# Side-chain swaps in a nanobody against a molybdopterin synthase sulfur carrier

The target was the sulfur carrier subunit of molybdopterin synthase from Strongyloidea, or possibly one domain of it. Its binding site lay mainly on strands and adjoining loops, and included both charged and nonpolar surface.

Target sequence: MGEEVEVRVLFFGKARELMECEEVKTRLPRVLPYEKLKEMIFTQLFEALNCISASCVLAVDLKYANKDEIVKLNPLSEIAVIPPLSGG

Starting nanobody (VHH) sequence: EVQLVESGGGVVQPGGSLRLSCAASGFTDDNDRMYWYRQAAGIERELIARISRNGDTQYVDSVKGRFTISRDNSENTMYLQMNSLRAEDTGLYYCAKLQVDPEYQQFYQIWGQGTLVTVSS

The two are predicted to dock like this:
């Protein structure tokens, strides 16, 4: 059962500062609801980001994912964590 | 505005080599990722290689060991060295750059026009 795939998560702005790196490799389910992806990113995998979770947008494979979407990942997938400009 | 210009495409025999270049001109922001895609006739563009600002690279399996992506940040240029070329490598090769716009919480890619690589059998 090939349920997981190793992908890259990219951090921008405040997320980069909190993680102290620009990207990491992590394993995620190949298919999951967008809401589950957010939960895994901000609460399970990268706890340093929890404090900004409500203000961040995730993009999967350089496209915005909608809250009702089923996300499909492959080994070349990238997930971008994009916070707003600070204070802006 | 940022523009990307590819060069280095051409016709080569199987087993041959080509080196593609992607020159960025105009204003470039501090986005740190660049990409090579290729498009064969009748199919969608596919990512084949990418490189981060610090030089970290990733390749699809079909080109690993044959293609090498590199960058020269002082010249704003990315390269793709293609060795051991095969007929299935024929296609239009595009470079792309990631641009992030935090004001609108969005990002997008900027694309070049493409350079044609033909591997004749």
């Amino acid at each position: 059962m090939g349920e997981e795939v190793e992908v890259r998560v990219l951090f921008f702005g405040k997320a980069r500062e909190l993680m102290e790196c620009e990207e990491v490799k992590t394993r995620l389910p190949r298919v999951l609801p967008y809401e589950k992806l957010k939960e895994m990113i901000f609460t399970q995998l990268f706890e340093a980001l929890n404090c900004i979770s409500a203000s961040c947008v995730l993009a999967v494979d350089l496209k915005y994912a909608n809250k009702d979407e089923i996300v499909k990942l492959n080994p070349l997938s990238e997930i971008a964590v994009i916070p707003p400009l600070s204070g802006g | 505005e940022v523009q990307l210009v590819e060069s280095g495409g051409g016709v080569v025999q199987p087993g041959g080599s080509l080196r593609l270049s992607c020159a960025a001109s105009g204003f470039t922001d501090d986005n740190d990722r660049m990409y090579w895609y290729r498009q064969a006739a009748g199919i969608e563009r596919e990512l084949i290689a990418r490189i981060s600002r610090n030089g970290d690279t990733q390749y699809v399996d079909s080109v690993k060991g044959r293609f090498t992506i590199s960058r020269d940040n002082s010249e704003n240029t990315m390269y793709l060295q293609m060795n051991s070329l095969r007929a299935e490598d024929t296609g239009l090769y595009y470079c792309a750059k990631l641009q992030v716009d935090p004001e609108y919480q969005q990002f997008y890619q900027i694309w070049g026009q493409g350079t044609l690589v033909t591997v004749s059998s």

All structures and binding outcomes here were computed, and none was measured experimentally. Residues are numbered sequentially along each chain, without an antibody numbering scheme. Every swap was made in the binder, and each step was built on and compared with the parent, the best design up to that point.

## 1. F107I

In CDR3, F107 rested against target A59, L62, A80 and I82, while its backbone hydrogen-bonded to Y64. Under F107I, predicted affinity moved sharply upward, and the variant became the parent. Isoleucine kept the backbone bond and the L62 and I82 contacts, trading A59 and A80 for target F12. Binder Q105 also gained packing against I82. The smaller, branched side chain probably fitted this nonpolar patch better than the ring.

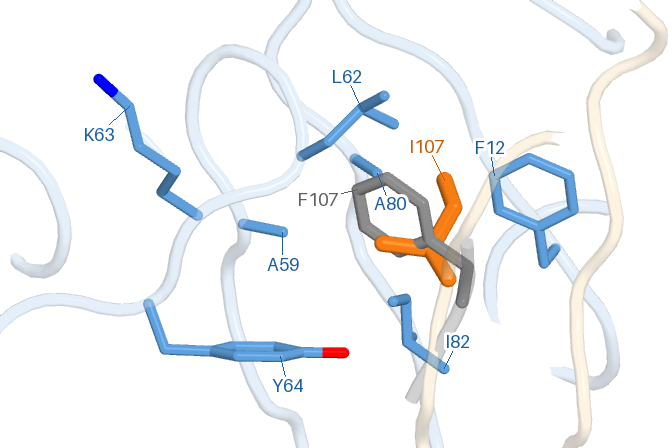
F107I near target F12, L62, Y64 and I82, with the old side chain gray, the new one orange and target residues blue. In every panel, a dashed line is a polar contact in that particular model; the discussion ignores those that don't recur across predictions.

## 2. R50H and Q105L

Binder R50, in CDR2, formed a salt bridge with target E78 and a hydrogen bond to the L76 backbone. In CDR3, Q105 hydrogen-bonded to the backbones of target S55 and I82. The double variant was predicted to bind far less tightly than the parent. It could not be placed reliably, leaving its contacts unknown. Leucine lacks glutamine's amide, and histidine is shorter than arginine and usually neutral, so either swap could have removed an anchor.

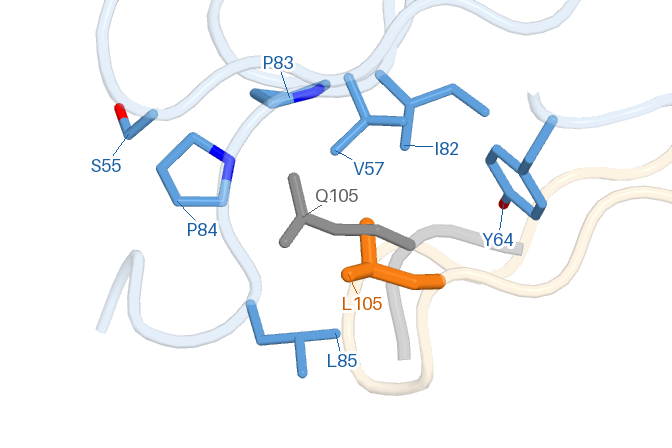
Q105L with target S55, V57, I82 and P84.

## 3. Q105K and I107Q

Besides its hydrogen bonds, Q105 lay against target V57, I82, P83 and P84, while I107 touched target F12, L62 and I82. With Q105K and I107Q, computed affinity declined steeply from that of the parent. K105 retained only its backbone bond to target Y64, and Q107 made no stable contact. Losing polar anchoring and nonpolar packing together probably outweighed the contacts that other binder residues gained with target L62.

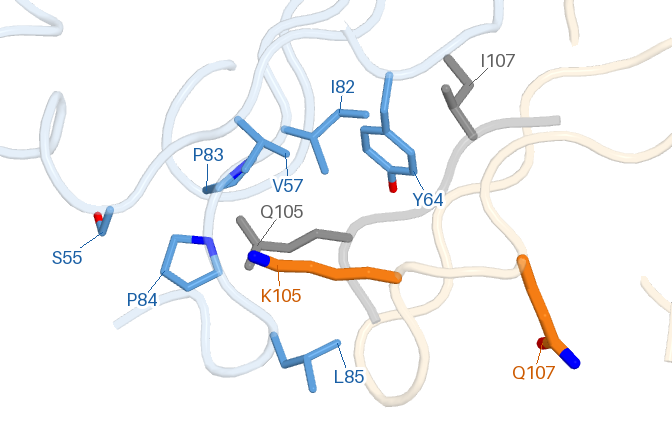
Q105K and I107Q with target S55, V57, Y64 and I82.

## 4. S52R

S52, in CDR2, only grazed target E23. In the predictions, the S52R variant seemed to bind less strongly than the parent. Arginine formed salt bridges with target E22 and E23, but neighboring binder R53 lost its own bridge to E22. A bulky residue here may have disturbed the surrounding polar network more than its new contacts could repay.

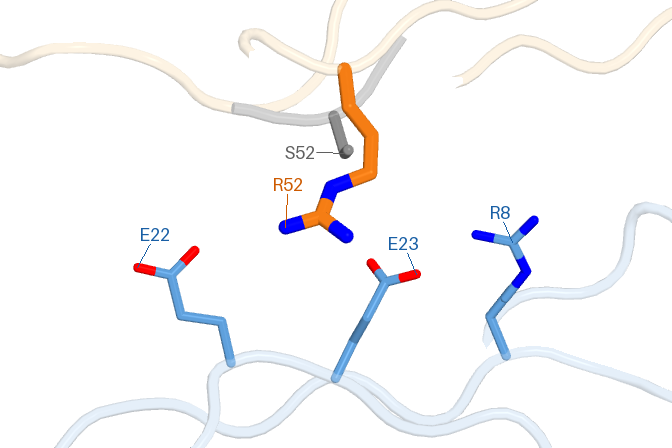
S52R beside target R8, E22 and E23.

## 5. D56T

D56, in CDR2, paired with target R8 but also sat near the similarly charged E23. When D56T was put into the binder, predicted affinity held, and the parent was kept. Threonine scarcely reached either residue, so the loss of an attraction may have been balanced by relief from a repulsion.

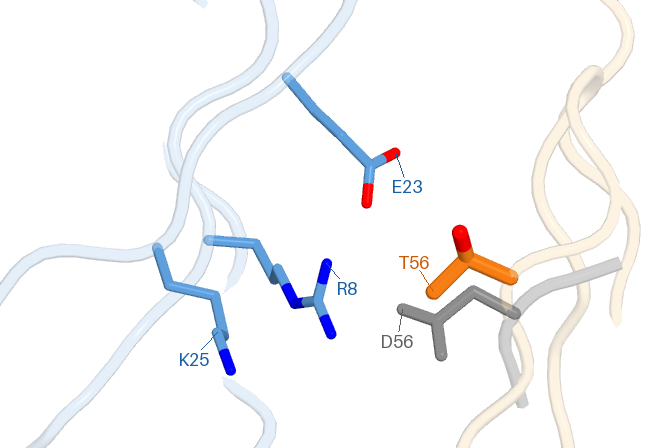
D56T near target R8, E23 and K25.

## 6. N31H and Y35I

In CDR1, N31 brushed target F12, while Y35 lay against target E78 and hydrogen-bonded to it. Together, N31H and Y35I were expected to weaken binding. H31 made marginal contact with target R16 and E22, I35 had no steady partner, and binder R50 stopped packing against target L76. Loss of the tyrosine hydroxyl was a plausible cause, although neither swap was tested alone.

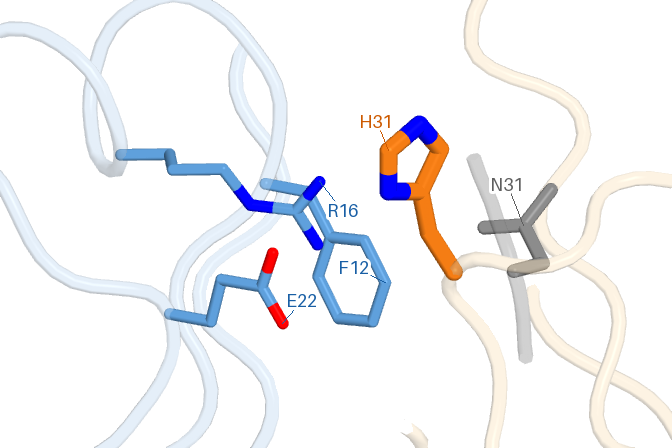
N31H with target F12, R16 and E22.

## 7. Q105V and I107V

Binder Q105 bonded to the target backbone at S55 and I82, and I107 reached target F12, L62 and I82. Under the two valine swaps, modelled affinity moved far downward. Both valines kept some packing and their backbone bonds to target Y64, but the glutamine's side-chain bonds and the F12 contact disappeared. Main-chain pairing apparently could not make up for the shorter side chains, whose separate costs remained unresolved.

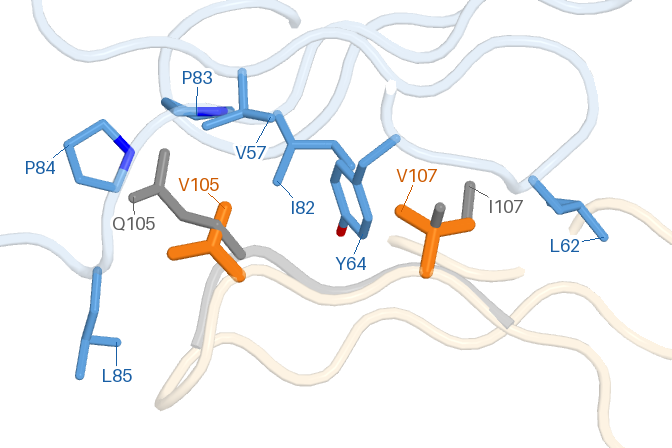
Q105V and I107V among target L62, Y64, I82 and P84.

## 8. Q105W

This step changed only Q105, with its bonds to target S55 and I82. The Q105W variant was predicted to bind less tightly than the parent. Tryptophan still touched target V57 and P84 but made neither bond, and binder I107 shifted from target F12 toward Y64. This suggested that the site valued a slender hydrogen-bonding amide above extra nonpolar surface.

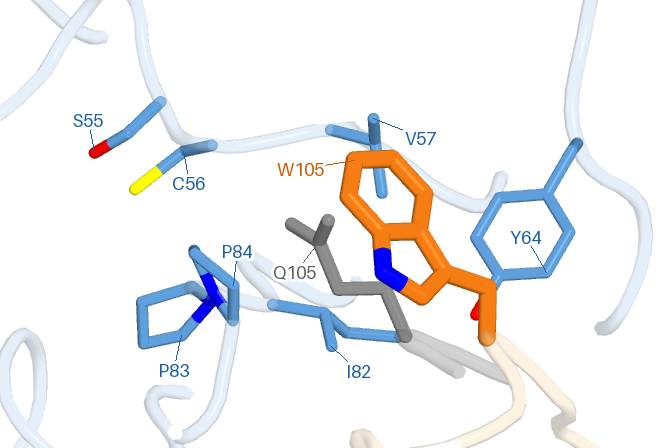
Q105W with target S55, V57, I82 and P84.

## 9. R53S and Q58D

In CDR2, R53 bridged to target E22 while lying near the positive R16. Binder Q58 touched target R8 and L76 and bonded to the P75 backbone. The variant carrying R53S and Q58D seemed, by prediction, to bind more strongly, and it became the parent. S53 only skimmed target E22 and E23, whereas D58 formed a salt bridge with R8. The new charge pair, reduced repulsion near R16, or both could have explained the gain.

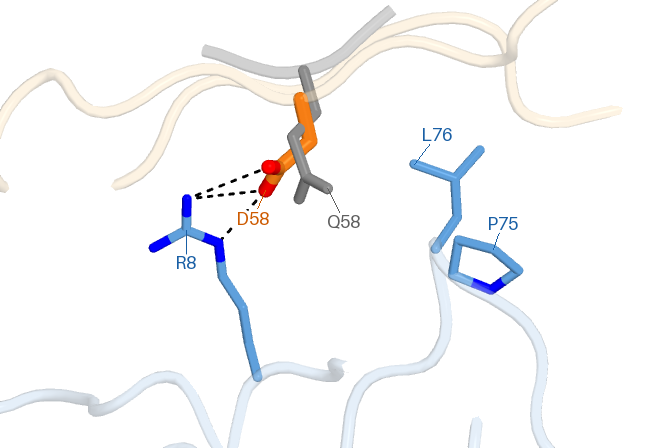
Q58D beside target R8, P75 and L76.

## 10. P102L and Q109L

In CDR3, P102 rested on target L85 and Q109 on target L62. When both were swapped for leucine, predicted affinity rose, and the pair was carried forward into a new parent. Each kept its partner, and L102 added a main-chain hydrogen bond with the L85 backbone. Replacing proline frees a backbone NH, while leucine at 109 offers a less polar neighbor to L62, so either may have helped.

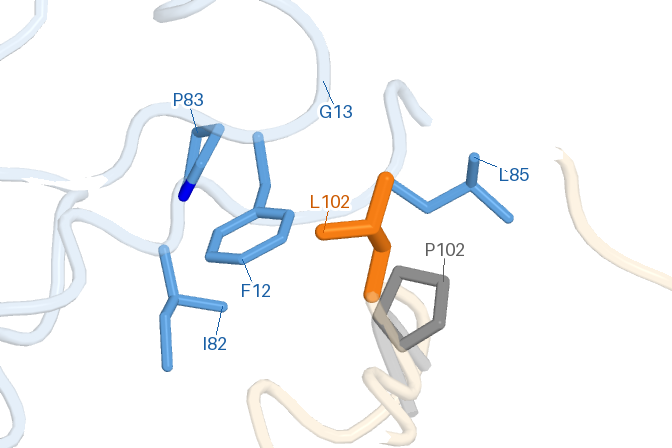
P102L with target F12, P83 and L85.

## 11. D30G

D30, in CDR1, lay just within reach of target R16. D30G was expected to leave binding as it was, and it was not kept. Glycine remained equally peripheral, suggesting that the aspartate contributed little despite the nearby opposite charge.

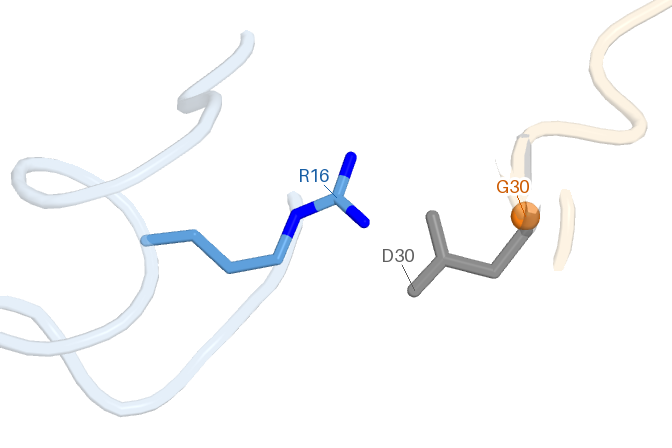
D30G near target R16.

## 12. Q106S

In the parent's CDR3, Q106 made only glancing contact with target Y64. Under Q106S, computed affinity did not move appreciably, and the parent stood. Serine lightly brushed target Y64 and I82. Although flanked by two closely engaged residues, this side chain apparently carried little of the interface.

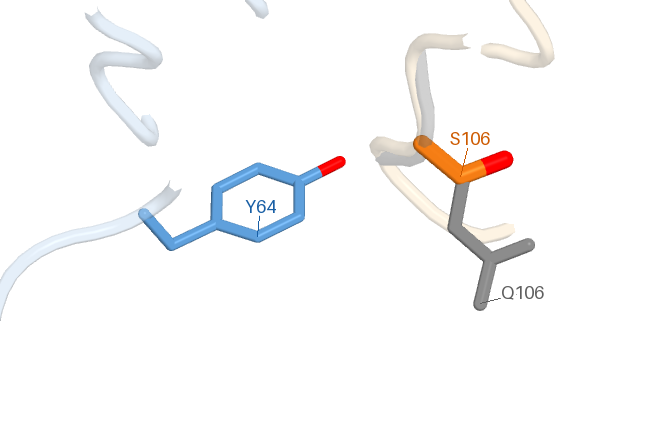
Q106S beside target Y64.

## 13. T57Q and L98V

T57, in CDR2, hardly reached target R8, while L98, in CDR3, leaned on target F12. The variant with T57Q and L98V was predicted to bind less tightly than the parent. Q57 stayed marginal and V98 lost steady contact, although binder N31 now met F12. Valine was probably too short to cover the ring, but a cost from T57Q could not be excluded.

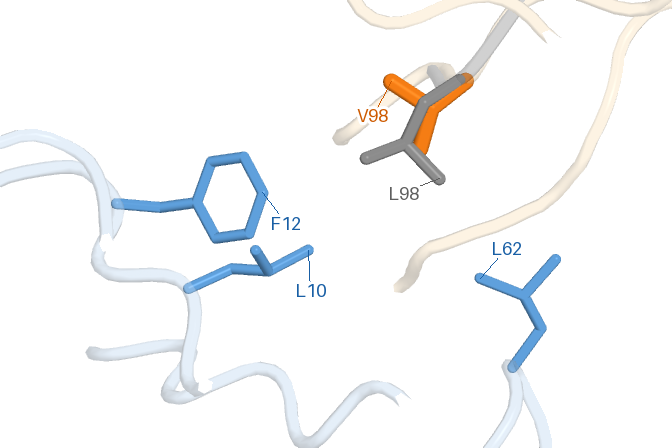
L98V with target L10, F12 and L62.

## 14. V100F

V100, in CDR3, also lay against target F12. Predicted affinity for V100F showed a decline from the parent. The ring kept F12 and reached target I82 and P83, but binder L102 lost both its packing and its backbone bond with target L85. The added bulk may have displaced this part of the loop, at a cost that the new contacts did not cover.

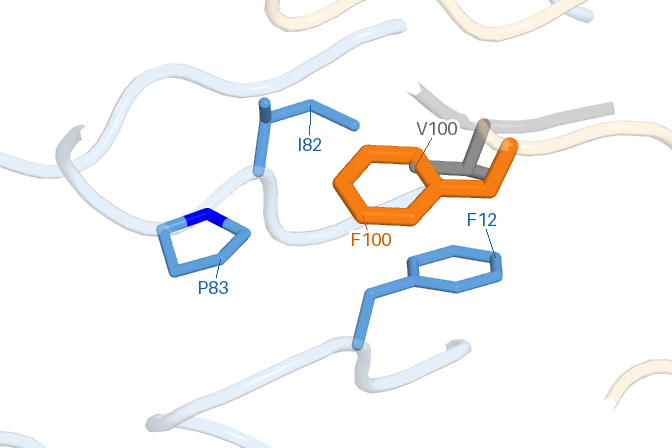
V100F among target F12, I82 and P83.

## 15. R33K

R33, in CDR1, bridged to target E23 and E78, touched L10 and lay close to the positive R8. The R33K variant seemed in the predictions to bind about as strongly as the parent, which was retained. Lysine preserved both salt bridges and the L10 contact, implying that either long, positive side chain could serve.

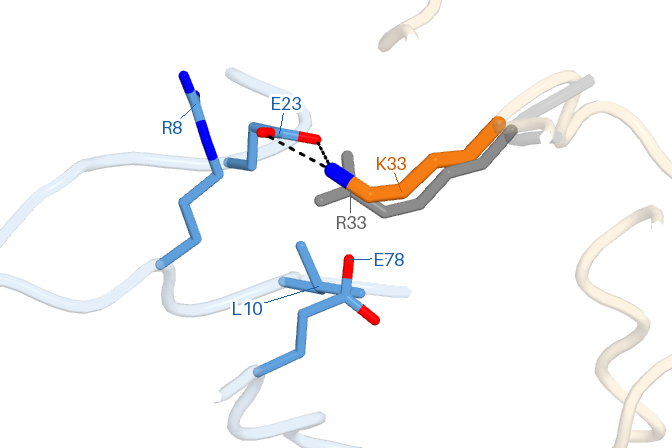
R33K with target R8, L10, E23 and E78.

## 16. S53N and T57S

In the current parent, S53 hydrogen-bonded to target E22, and T57 grazed target R8. When S53N and T57S were introduced, modelled affinity held, and neither was carried forward. Asparagine maintained the E22 bond and S57 stayed peripheral, so the swaps probably reproduced what was already there.

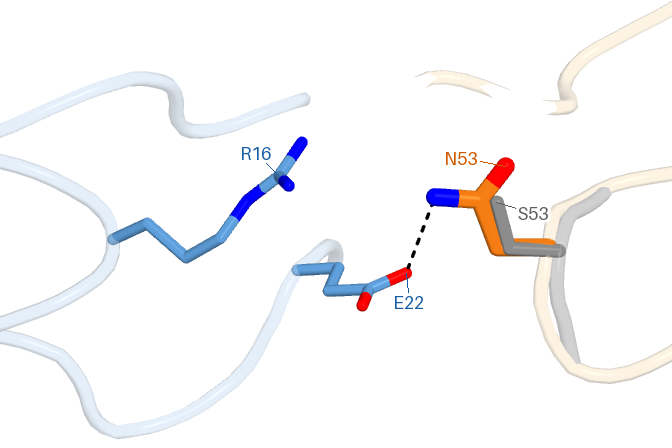
S53N near target R16 and E22.

## 17. D30G and S53R

Binder D30 sat at the fringe of target R16, and binder S53 bonded to target E22. D30G with S53R was expected to leave binding about the same, so the parent stayed. G30 had no stable contact, while R53 regained both the E22 salt bridge and its proximity to R16. Because D30G alone had been neutral, arginine and serine appeared interchangeable at 53. This pointed indirectly to Q58D as the source of the gain in step 9.

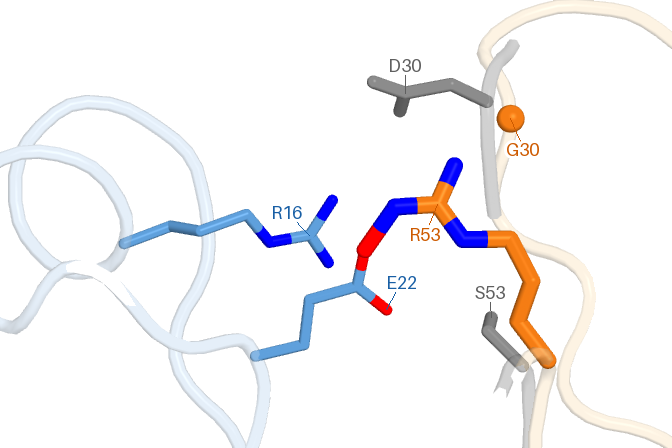
S53R and D30G with target R16 and E22.

## 18. S52H and L102F

Binder S52 scarcely met target E23, while L102 held target L85 through packing and a backbone bond. Under S52H and L102F, predicted affinity moved downward. H52 hydrogen-bonded to target R8 and E23, and F102 kept the L85 interactions while adding target F12, G13 and P83. These richer contacts did not explain the decline. Crowding at 52 would agree with step 4, but that swap was not isolated here.

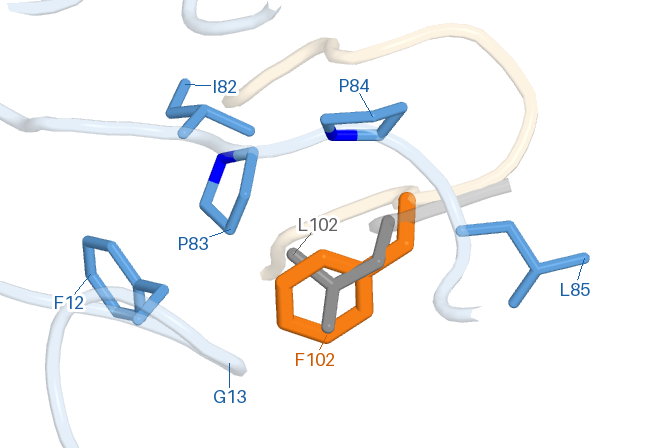
L102F among target F12, G13, P83 and L85.

## 19. Y59I and Q105Y

Y59, in CDR2, lightly touched target L76, and Q105 still bonded to the backbones of target S55 and I82. The variant with Y59I and Q105Y was predicted to bind less tightly than the parent. I59 remained marginal, and Y105 contacted target V57 and P84 without the glutamine's side-chain bonds. Backbone bonds from binder L102 to target L85 and from binder I107 to target Y64 also vanished. The resemblance to Q105W suggested a poor fit for a ring at 105, though Y59I may have contributed.

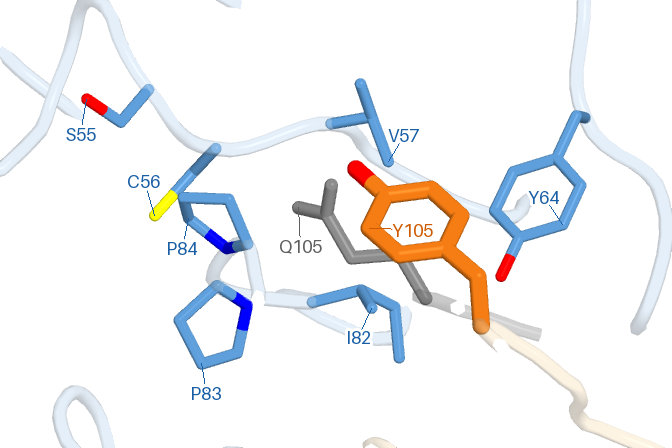
Q105Y with target S55, V57, Y64 and P84.

## The best design and what the target favored

The best design was the parent established in step 10, carrying R53S, Q58D, P102L, F107I and Q109L. It was predicted to bind far better than the starting nanobody, and its interface was modelled with confidence.

Final sequence: EVQLVESGGGVVQPGGSLRLSCAASGFTDDNDRMYWYRQAAGIERELIARISSNGDTDYVDSVKGRFTISRDNSENTMYLQMNSLRAEDTGLYYCAKLQVDLEYQQIYLIWGQGTLVTVSS

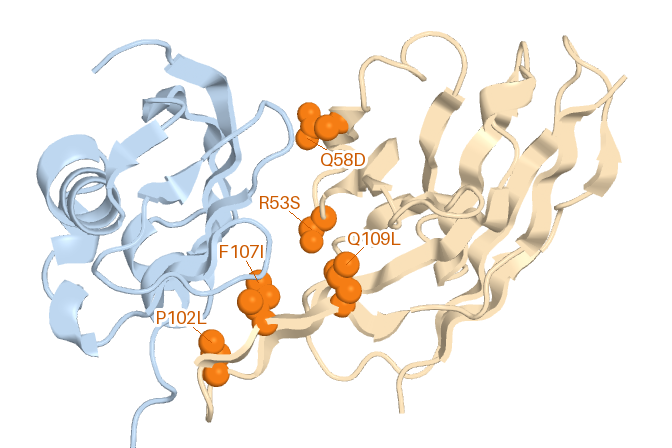
The whole final complex, with the target pale blue, the binder pale orange and side chains that differ from the start as orange spheres.

In CDR3, the predictions favored moderately sized aliphatic side chains over the target's nonpolar surface. The clearest case was isoleucine at 107, against target F12, L62 and I82. Binder L98 and V100 also covered F12, while leucines at 102 and 109, favored as a pair, met target L85 and L62. Amid these, position 105 did best as glutamine, whose amide could bond to the target backbone. Every variant that replaced it fared worse, although only tryptophan was tested alone.

In CDR1 and CDR2, the predictions favored complementary polar groups. The best design placed a positive residue at 33 between target E23 and E78, directed Y35 and R50 at target E78, and paired D58 with target R8. The support for the last three binder residues came from combined swaps. Binder positions 30, 53, 56 and 106 tolerated the alternatives tried.

The predictions argued against aromatic rings at binder positions 100, 105 and 107, against bulk at 52 and, less certainly, against shortening 98 or 107. Additional contacts were an unreliable guide, since several larger side chains gained them while their neighbors lost interactions and predicted binding fell.